User: The target is an ArsR family transcriptional regulator from Alphaproteobacteria: MQSDVFKALAHPDRRRILALLKQGPKSSGEIAQHFPSAWPTMTRHLAVLKDADLVVAERDGASILYRANASVVEDAAAALLALLRAGAGDEPGGGPTDNPSDREAAE

The starting nanobody, numbered sequentially like the target, is: QLQLVESGGGLVQAGGSLRLSCTASGSDWMMGWFRQGPGKEREFVAYISWVPGRTYYADSVKGRFTISRDNAKNTLYLQMNSLKSEDTAVYYCAAIDAEFSTLVPVWGKGTRVTVSS

Structure prediction before any mutation:
């Protein structure tokens, strides 16, 4: 689940697509204007992002608009920040014998 | 590339207040504050999501510090009240840039806060 998100973010074009969608919903044609890629390549990138839940496709009349999935993107960003917060907890607790050093700070 | 510039550090008496600022040169999904005290590891202070109203604080600062942002100025703030000597640290702004360029946070250079007793 989380690793599927970071696999989808491994390609620089998919990261850039996501950054464009921070500006607001866009059609695949509007997204494609920012890339030299052929249309089938763009469709594949959007499918990978959709399968990872990083984007949501919505019908707007005759068009399909893509938008960033705020909760999934936020979870990915928080996980990156949390790696730095949890540096004192070197390994995630896995079993009954490995207890409390992995806690994130709470509000 | 996203760049972060902190300001507002200085010397303040215990019990006093200070406001830190961090101006970002680009777009981000999340920004936060970390700090590193003398002889200590860098530790989390607070973060704020690009989604409005989502904030998160370390237990040690909860109730005393407030994180906020002004999207028009692309500026993150940390209002620090009721300061204690253990708050003495270099405070760093961090951000997750909108392109996830390195899949790690981008860091500012830091601003020093010294709390005198």
């Amino acid at each position: 689940m989380q690793s599927d998100v970071f696999k989808a973010l491994a390609h620089p074009d998919r990261r850039r697509i996501l950054a464009l969608l921070k500006q607001g919903p866009k059609s695949s044609g509007e997204i494609a204007q920012h890339f030299p890629s052929a249309w089938p390549t763009m469709t594949r990138h959007l499918a990978v992002l959709k399968d990872a839940d990083l984007v949501v496709a919505e019908r707007d009349g005759a068009s399909i608009l893509y938008r960033a999935n705020a909760s999934v993107v936020e979870d990915a960003a928080a996980a990156l920040l949390a790696l730095l917060r949890a540096g004192a907890g070197d390994e995630p607790g896995g079993g009954p014998t490995d207890n409390p050093s992995d806690r994130e700070a709470a509000e | 590339q996203l760049q972060l510039v902190e300001s507002g550090g200085g010397l303040v008496q215990a019990g006093g207040s200070l406001r830190l600022s961090c101006t970002a040169s680009g777009s981000d999904w999340m920004m936060g504050w970390f700090r590193q005290g003398p002889g200590k590891e860098r530790e989390f202070v607070a973060y704020i999501s690009w989604v409005p109203g989502r904030t998160y604080y370390a237990d040690s600062v909860k109730g005393r510090f407030t994180i906020s942002r002004d999207n028009a100025k692309n500026t993150l703030y940390l209002q620090m009240n009721s300061l204690k000597s253990e708050d003495t640290a270099v405070y760093y702004c961090a951000a997750i840039d909108a392109e996830f360029s390195t899949l790690v946070p981008v860091w500012g250079k830091g601003t020093r806060v010294t709390v005198s007793s």

Reply: Every structure and binding outcome here is a prediction, with no measurement behind it.

User: Binder M30 rests against the target's E74, A77, A78 and L81. Would M30V be expected to raise or lower binding?

Reply: Raise it, most likely, so this variant becomes the current lead. V30 keeps A77 and L81, and the pose shifts: binder V51 gains a backbone hydrogen bond to target E74, and binder R54 a salt bridge to target D75. The shorter side chain may let the nanobody settle better against this helix.

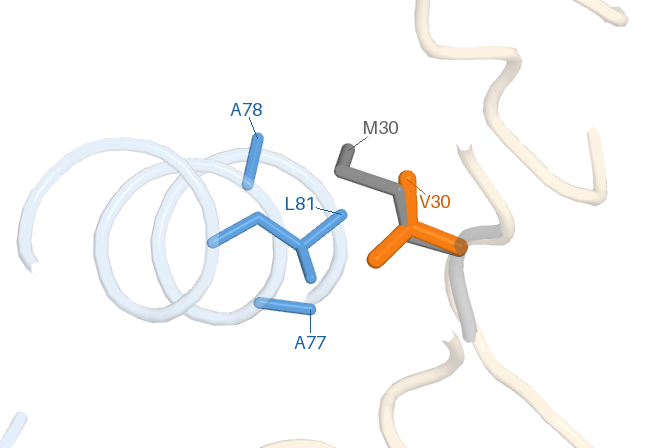
M30V beside target A77, A78 and L81, with the old side chain gray, the new one orange and target residues blue. In every panel, a dashed line is a polar contact in that particular model; the text counts only contacts that most of the models share.

User: Binder W29 contacts target L18, K22 and V73. What is the verdict on W29Q: tighter, looser or the same?

Reply: Much looser, by prediction, with no reliable pose. Glutamine probably cannot replace the broad ring that spans these helical residues.

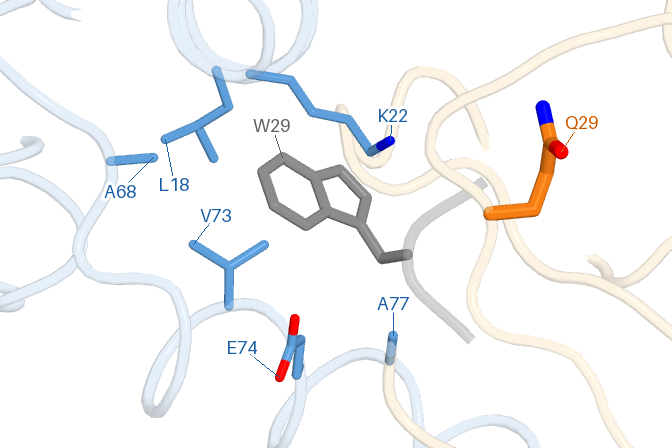
W29Q overlaid on the earlier pose, near target L18, K22 and V73.

User: Binder D28 makes a backbone hydrogen bond to target K22, while binder V104 has no lasting contact. How does predicted affinity change with D28V and V104G together?

Reply: It rises, and both join the current lead. V28 keeps the backbone bond, G104 grazes target L80 and L84, and binder V30 loses target L81 as the pose moves. Neither substitution can be credited alone.

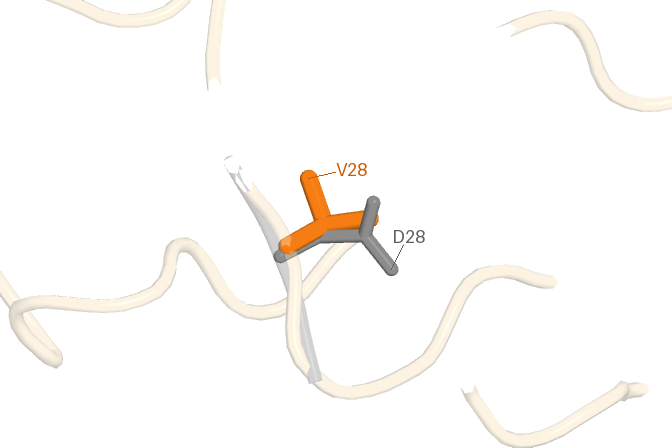
D28V, with no target residue near enough to be drawn.

User: Binder Y47 lies against target A78. Does Y47W help, hurt or make no difference?

Reply: It is predicted to be about neutral, so Y47 stays. Tryptophan keeps the A78 contact, though binder S49 loses its hydrogen bond to target E74. Another aromatic ring seems an adequate substitute.

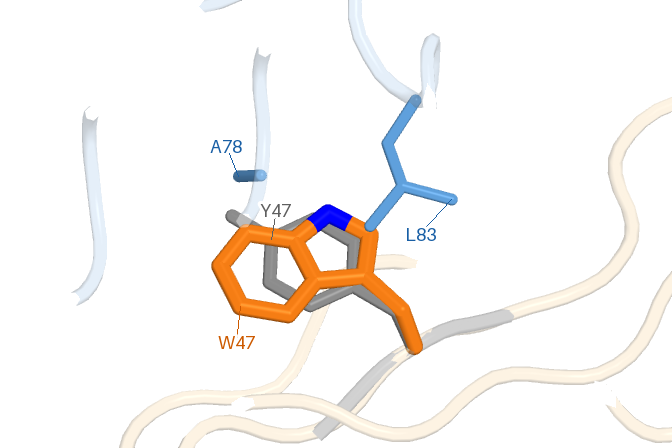
Y47W beside target A78 and L83.

User: Binder F100 nestles among target L9, R15, V73, A77 and L80, with a backbone hydrogen bond to R15. Does the F100Y variant bind less well than the current lead?

Reply: Yes, far less well in the prediction, and no dependable pose emerges. This largely nonpolar pocket probably lacks room or a partner for the added hydroxyl.

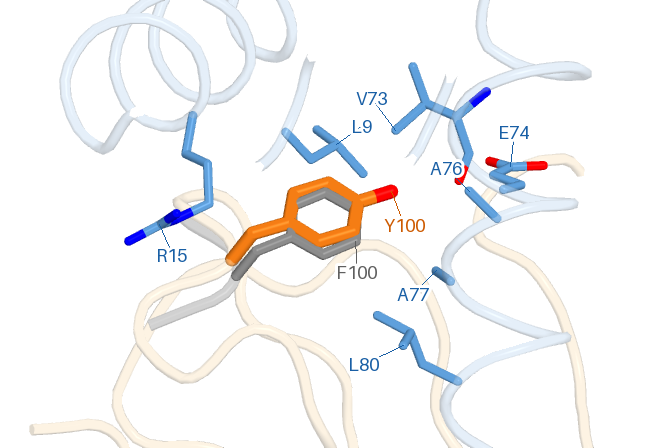
F100Y overlaid on the earlier pose, among target L9, R15, V73, A77 and L80.

User: Binder V30 now touches target A77. Would V30N be expected to raise or lower binding?

Reply: Lower it, most likely. N30 still meets A77, but neighboring contacts rearrange. Despite some gains, binder F34 loses target L81 and binder V51 loses its bond to target E74. A polar amide presumably suits this nonpolar patch less than valine does.

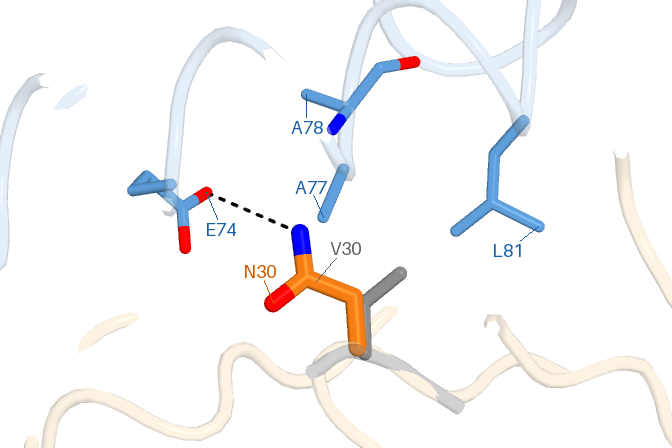
V30N beside target E74, A77, A78 and L81.

User: Binder V30 and F100 share target A77, with F100 also filling the pocket beside it. Is binding tighter, looser or the same with V30W plus F100D?

Reply: Far looser, as computed, and the binder cannot be placed with confidence. Bulk at 30, charge at 100 or both could be responsible; this variant cannot separate them.

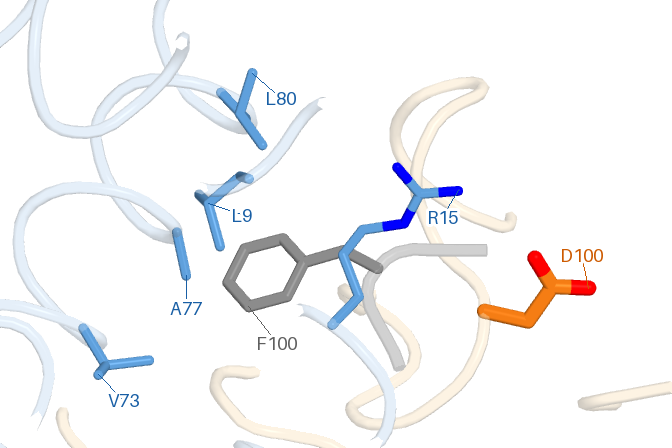
F100D from the double variant, overlaid on the earlier pose near target L9, R15, V73, A77 and L80.

User: Returning to binder Y47, against target A78, what does Y47L do to predicted affinity?

Reply: It falls. Leucine still reaches A78 and binder V30 regains target L81, but binder S27 loses its hydrogen bond to target K22. A flat ring may support the pose better than a branched chain.

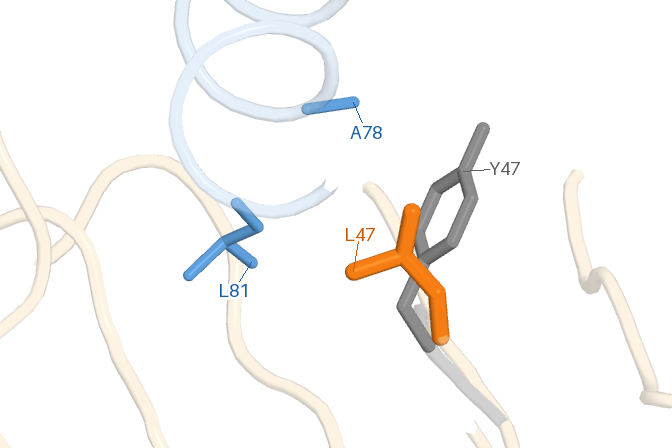
Y47L beside target A78 and L81.

User: Binder F100 reaches from target L9 and R15 across to V73, A77 and L80. How does F100V rate: helpful, harmful or neutral?

Reply: Very harmful to predicted binding, leaving no trustworthy pose. Valine is nonpolar but probably too short to fill the pocket.

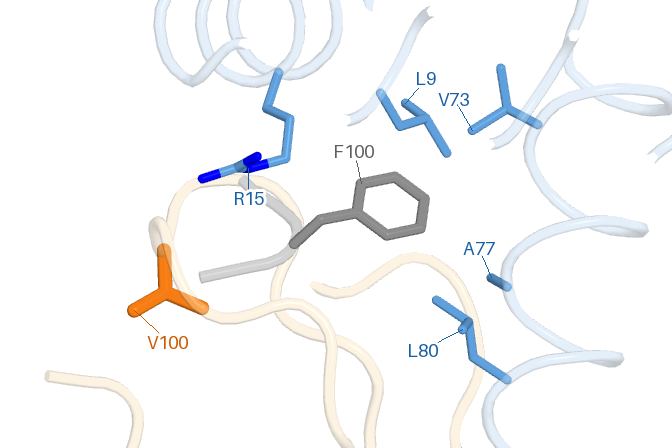
F100V overlaid on the earlier pose, among target L9, R15, V73, A77 and L80.

User: In that same pocket, does F100D alone bind less well than the current lead?

Reply: Yes, it is predicted to bind far less well, again without a settled pose. Aspartate removes the ring and would likely bury a charge, which target R15 apparently cannot offset. This suffices to explain the double variant's result and leaves the effect of V30W unknown.

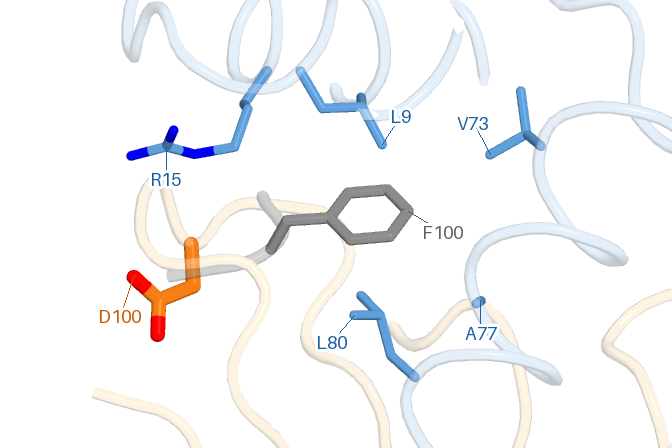
F100D alone, overlaid on the earlier pose among target L9, R15, V73, A77 and L80.

User: Binder G104 lightly brushes target L80 and L84. Would G104F be expected to raise or lower binding?

Reply: Lower it, most likely. F104 only skims target S101 instead, although binder V30 recovers target L81. The ring may not fit beside the leucines, or the loop may need glycine's flexibility.

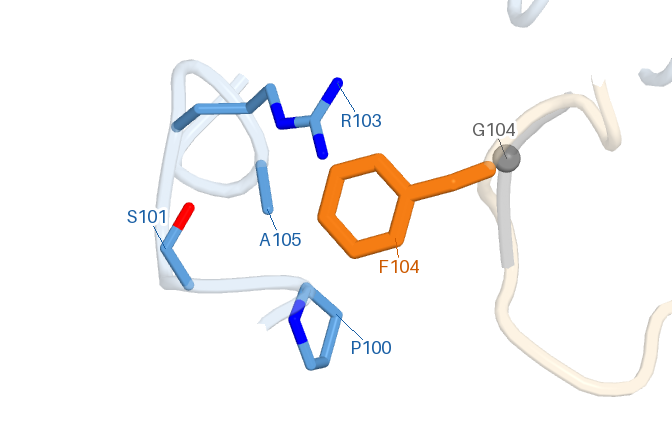
G104F near target P100, S101, R103 and A105.

User: Binder G53 has no persistent target contact. What is the verdict on G53F?

Reply: About the same predicted binding, so G53 stays. Phenylalanine finds no steady partner either, which may explain the tolerance, even though binder S49 and W50 stop packing against target E74 and K22, respectively.

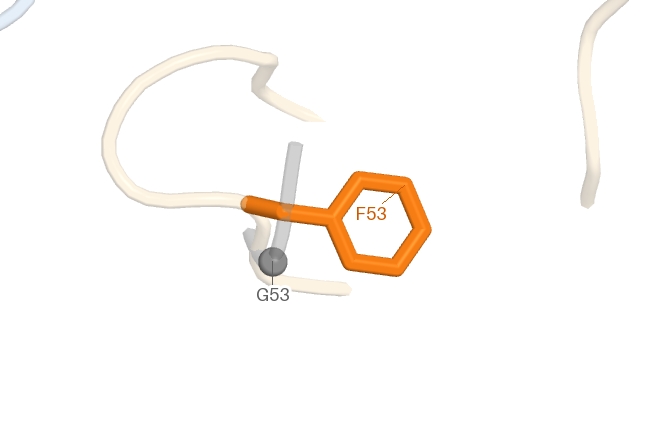
G53F, with no target residue close enough to show.

User: Binder W50 leans on target K22 and makes a backbone hydrogen bond to target E74. How does predicted affinity respond to W50F?

Reply: It holds roughly steady, and W50 stays. F50 keeps the backbone bond and rests against E74 instead of K22, apparently an even trade.

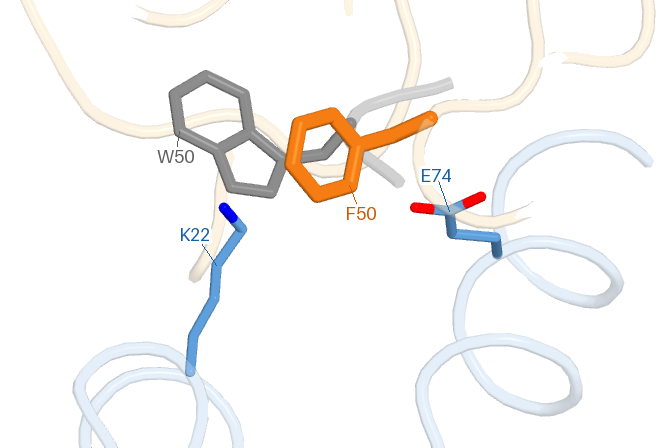
W50F beside target K22 and E74.

User: Does Y47I, at the binder position touching target A78, help, hurt or leave things unchanged?

Reply: It hurts predicted binding. Isoleucine meets target L81 instead of A78, and binder V30 also picks up L81. With leucine worse too and tryptophan neutral, position 47 appears to prefer an aromatic ring.

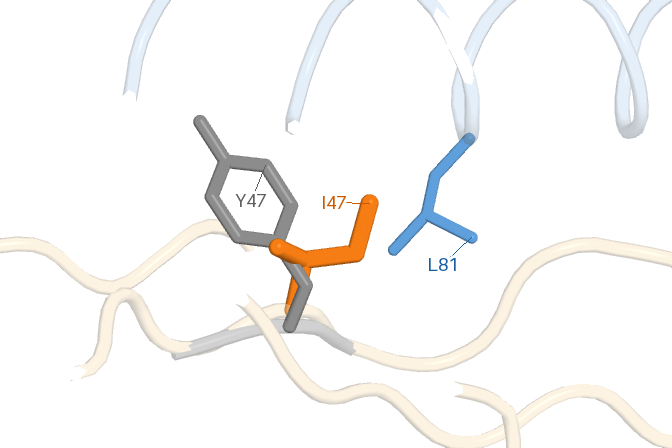
Y47I beside target L81.

User: Binder I96 sits against target A77. Does the I96L variant bind less well than the current lead?

Reply: Yes, much less well as modelled, with no convincing pose. The two side chains are the same size, so the position of the branch may matter, but the A77 contact alone does not explain so large a drop.

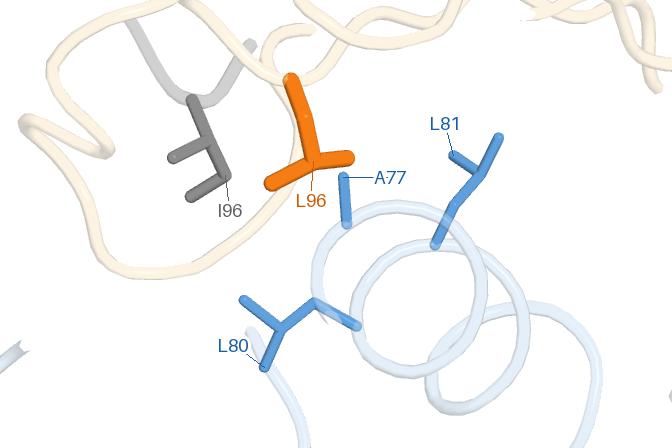
I96L beside target A77, L80 and L81.

User: Binder P52 makes no stable contact with the target. Would P52T be expected to raise or lower binding?

Reply: Raise it, most likely by a large margin, making this the current lead. T52 touches target A70 and forms both backbone and side-chain hydrogen bonds to target E74. In the shifted pose binder W29 also reaches E74, while binder S49 loses its hydrogen bond there and binder W50 leaves target K22. Threonine offers a backbone NH and a hydroxyl, both absent in proline, which plausibly suit the E74 carboxylate.

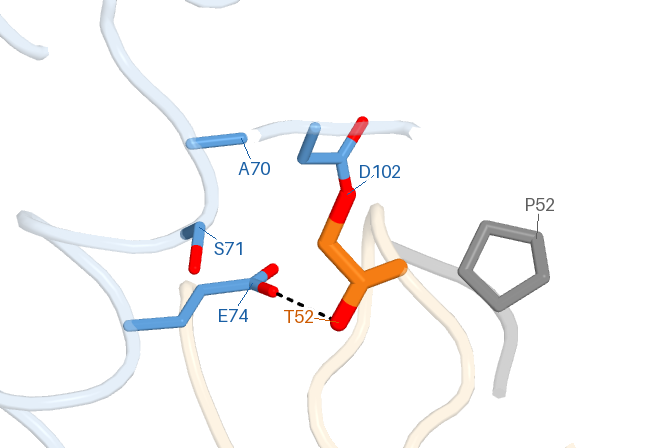
P52T near target A70, S71, E74 and D102.

User: Which design ranks best overall, and what does this target want from a binder?

Reply: The best carries D28V, M30V, P52T and V104G. Its modelled interface is confident, and it is predicted to bind far better than the start.

Its sequence is: QLQLVESGGGLVQAGGSLRLSCTASGSVWVMGWFRQGPGKEREFVAYISWVTGRTYYADSVKGRFTISRDNAKNTLYLQMNSLKSEDTAVYYCAAIDAEFSTLGPVWGKGTRVTVSS

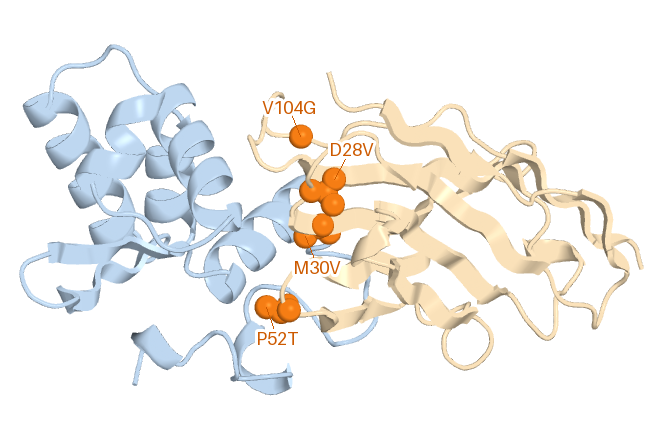
The final complex, with the target pale blue, the binder pale orange and side chains that differ from the start as orange spheres.

The predictions favor closely fitted nonpolar side chains against the target's helices: binder F100 among target L9, R15, V73, A77 and L80, binder W29 across target L18, K22 and V73, and binder I96 against target A77, L80 and L81. Around these, they favor a compact nonpolar residue at binder position 30 and an aromatic at 47. Glycine is preferred to phenylalanine at 104, though its gain over valine is seen only together with D28V.

They also favor hydrogen bonds from binder residues 50 to 52 to target E74, especially with threonine at 52. A salt bridge from binder R54 to target D75, and hydrogen bonds from binder S27 and V28 to target K22, accompany these.

On the binder, the predictions argue against polar amides at 29 or 30, leucine or isoleucine at 47, proline at 52 and a bulky ring at 104. Every tested replacement of F100 or I96 is strongly disfavored, even those as conservative as F100Y and I96L.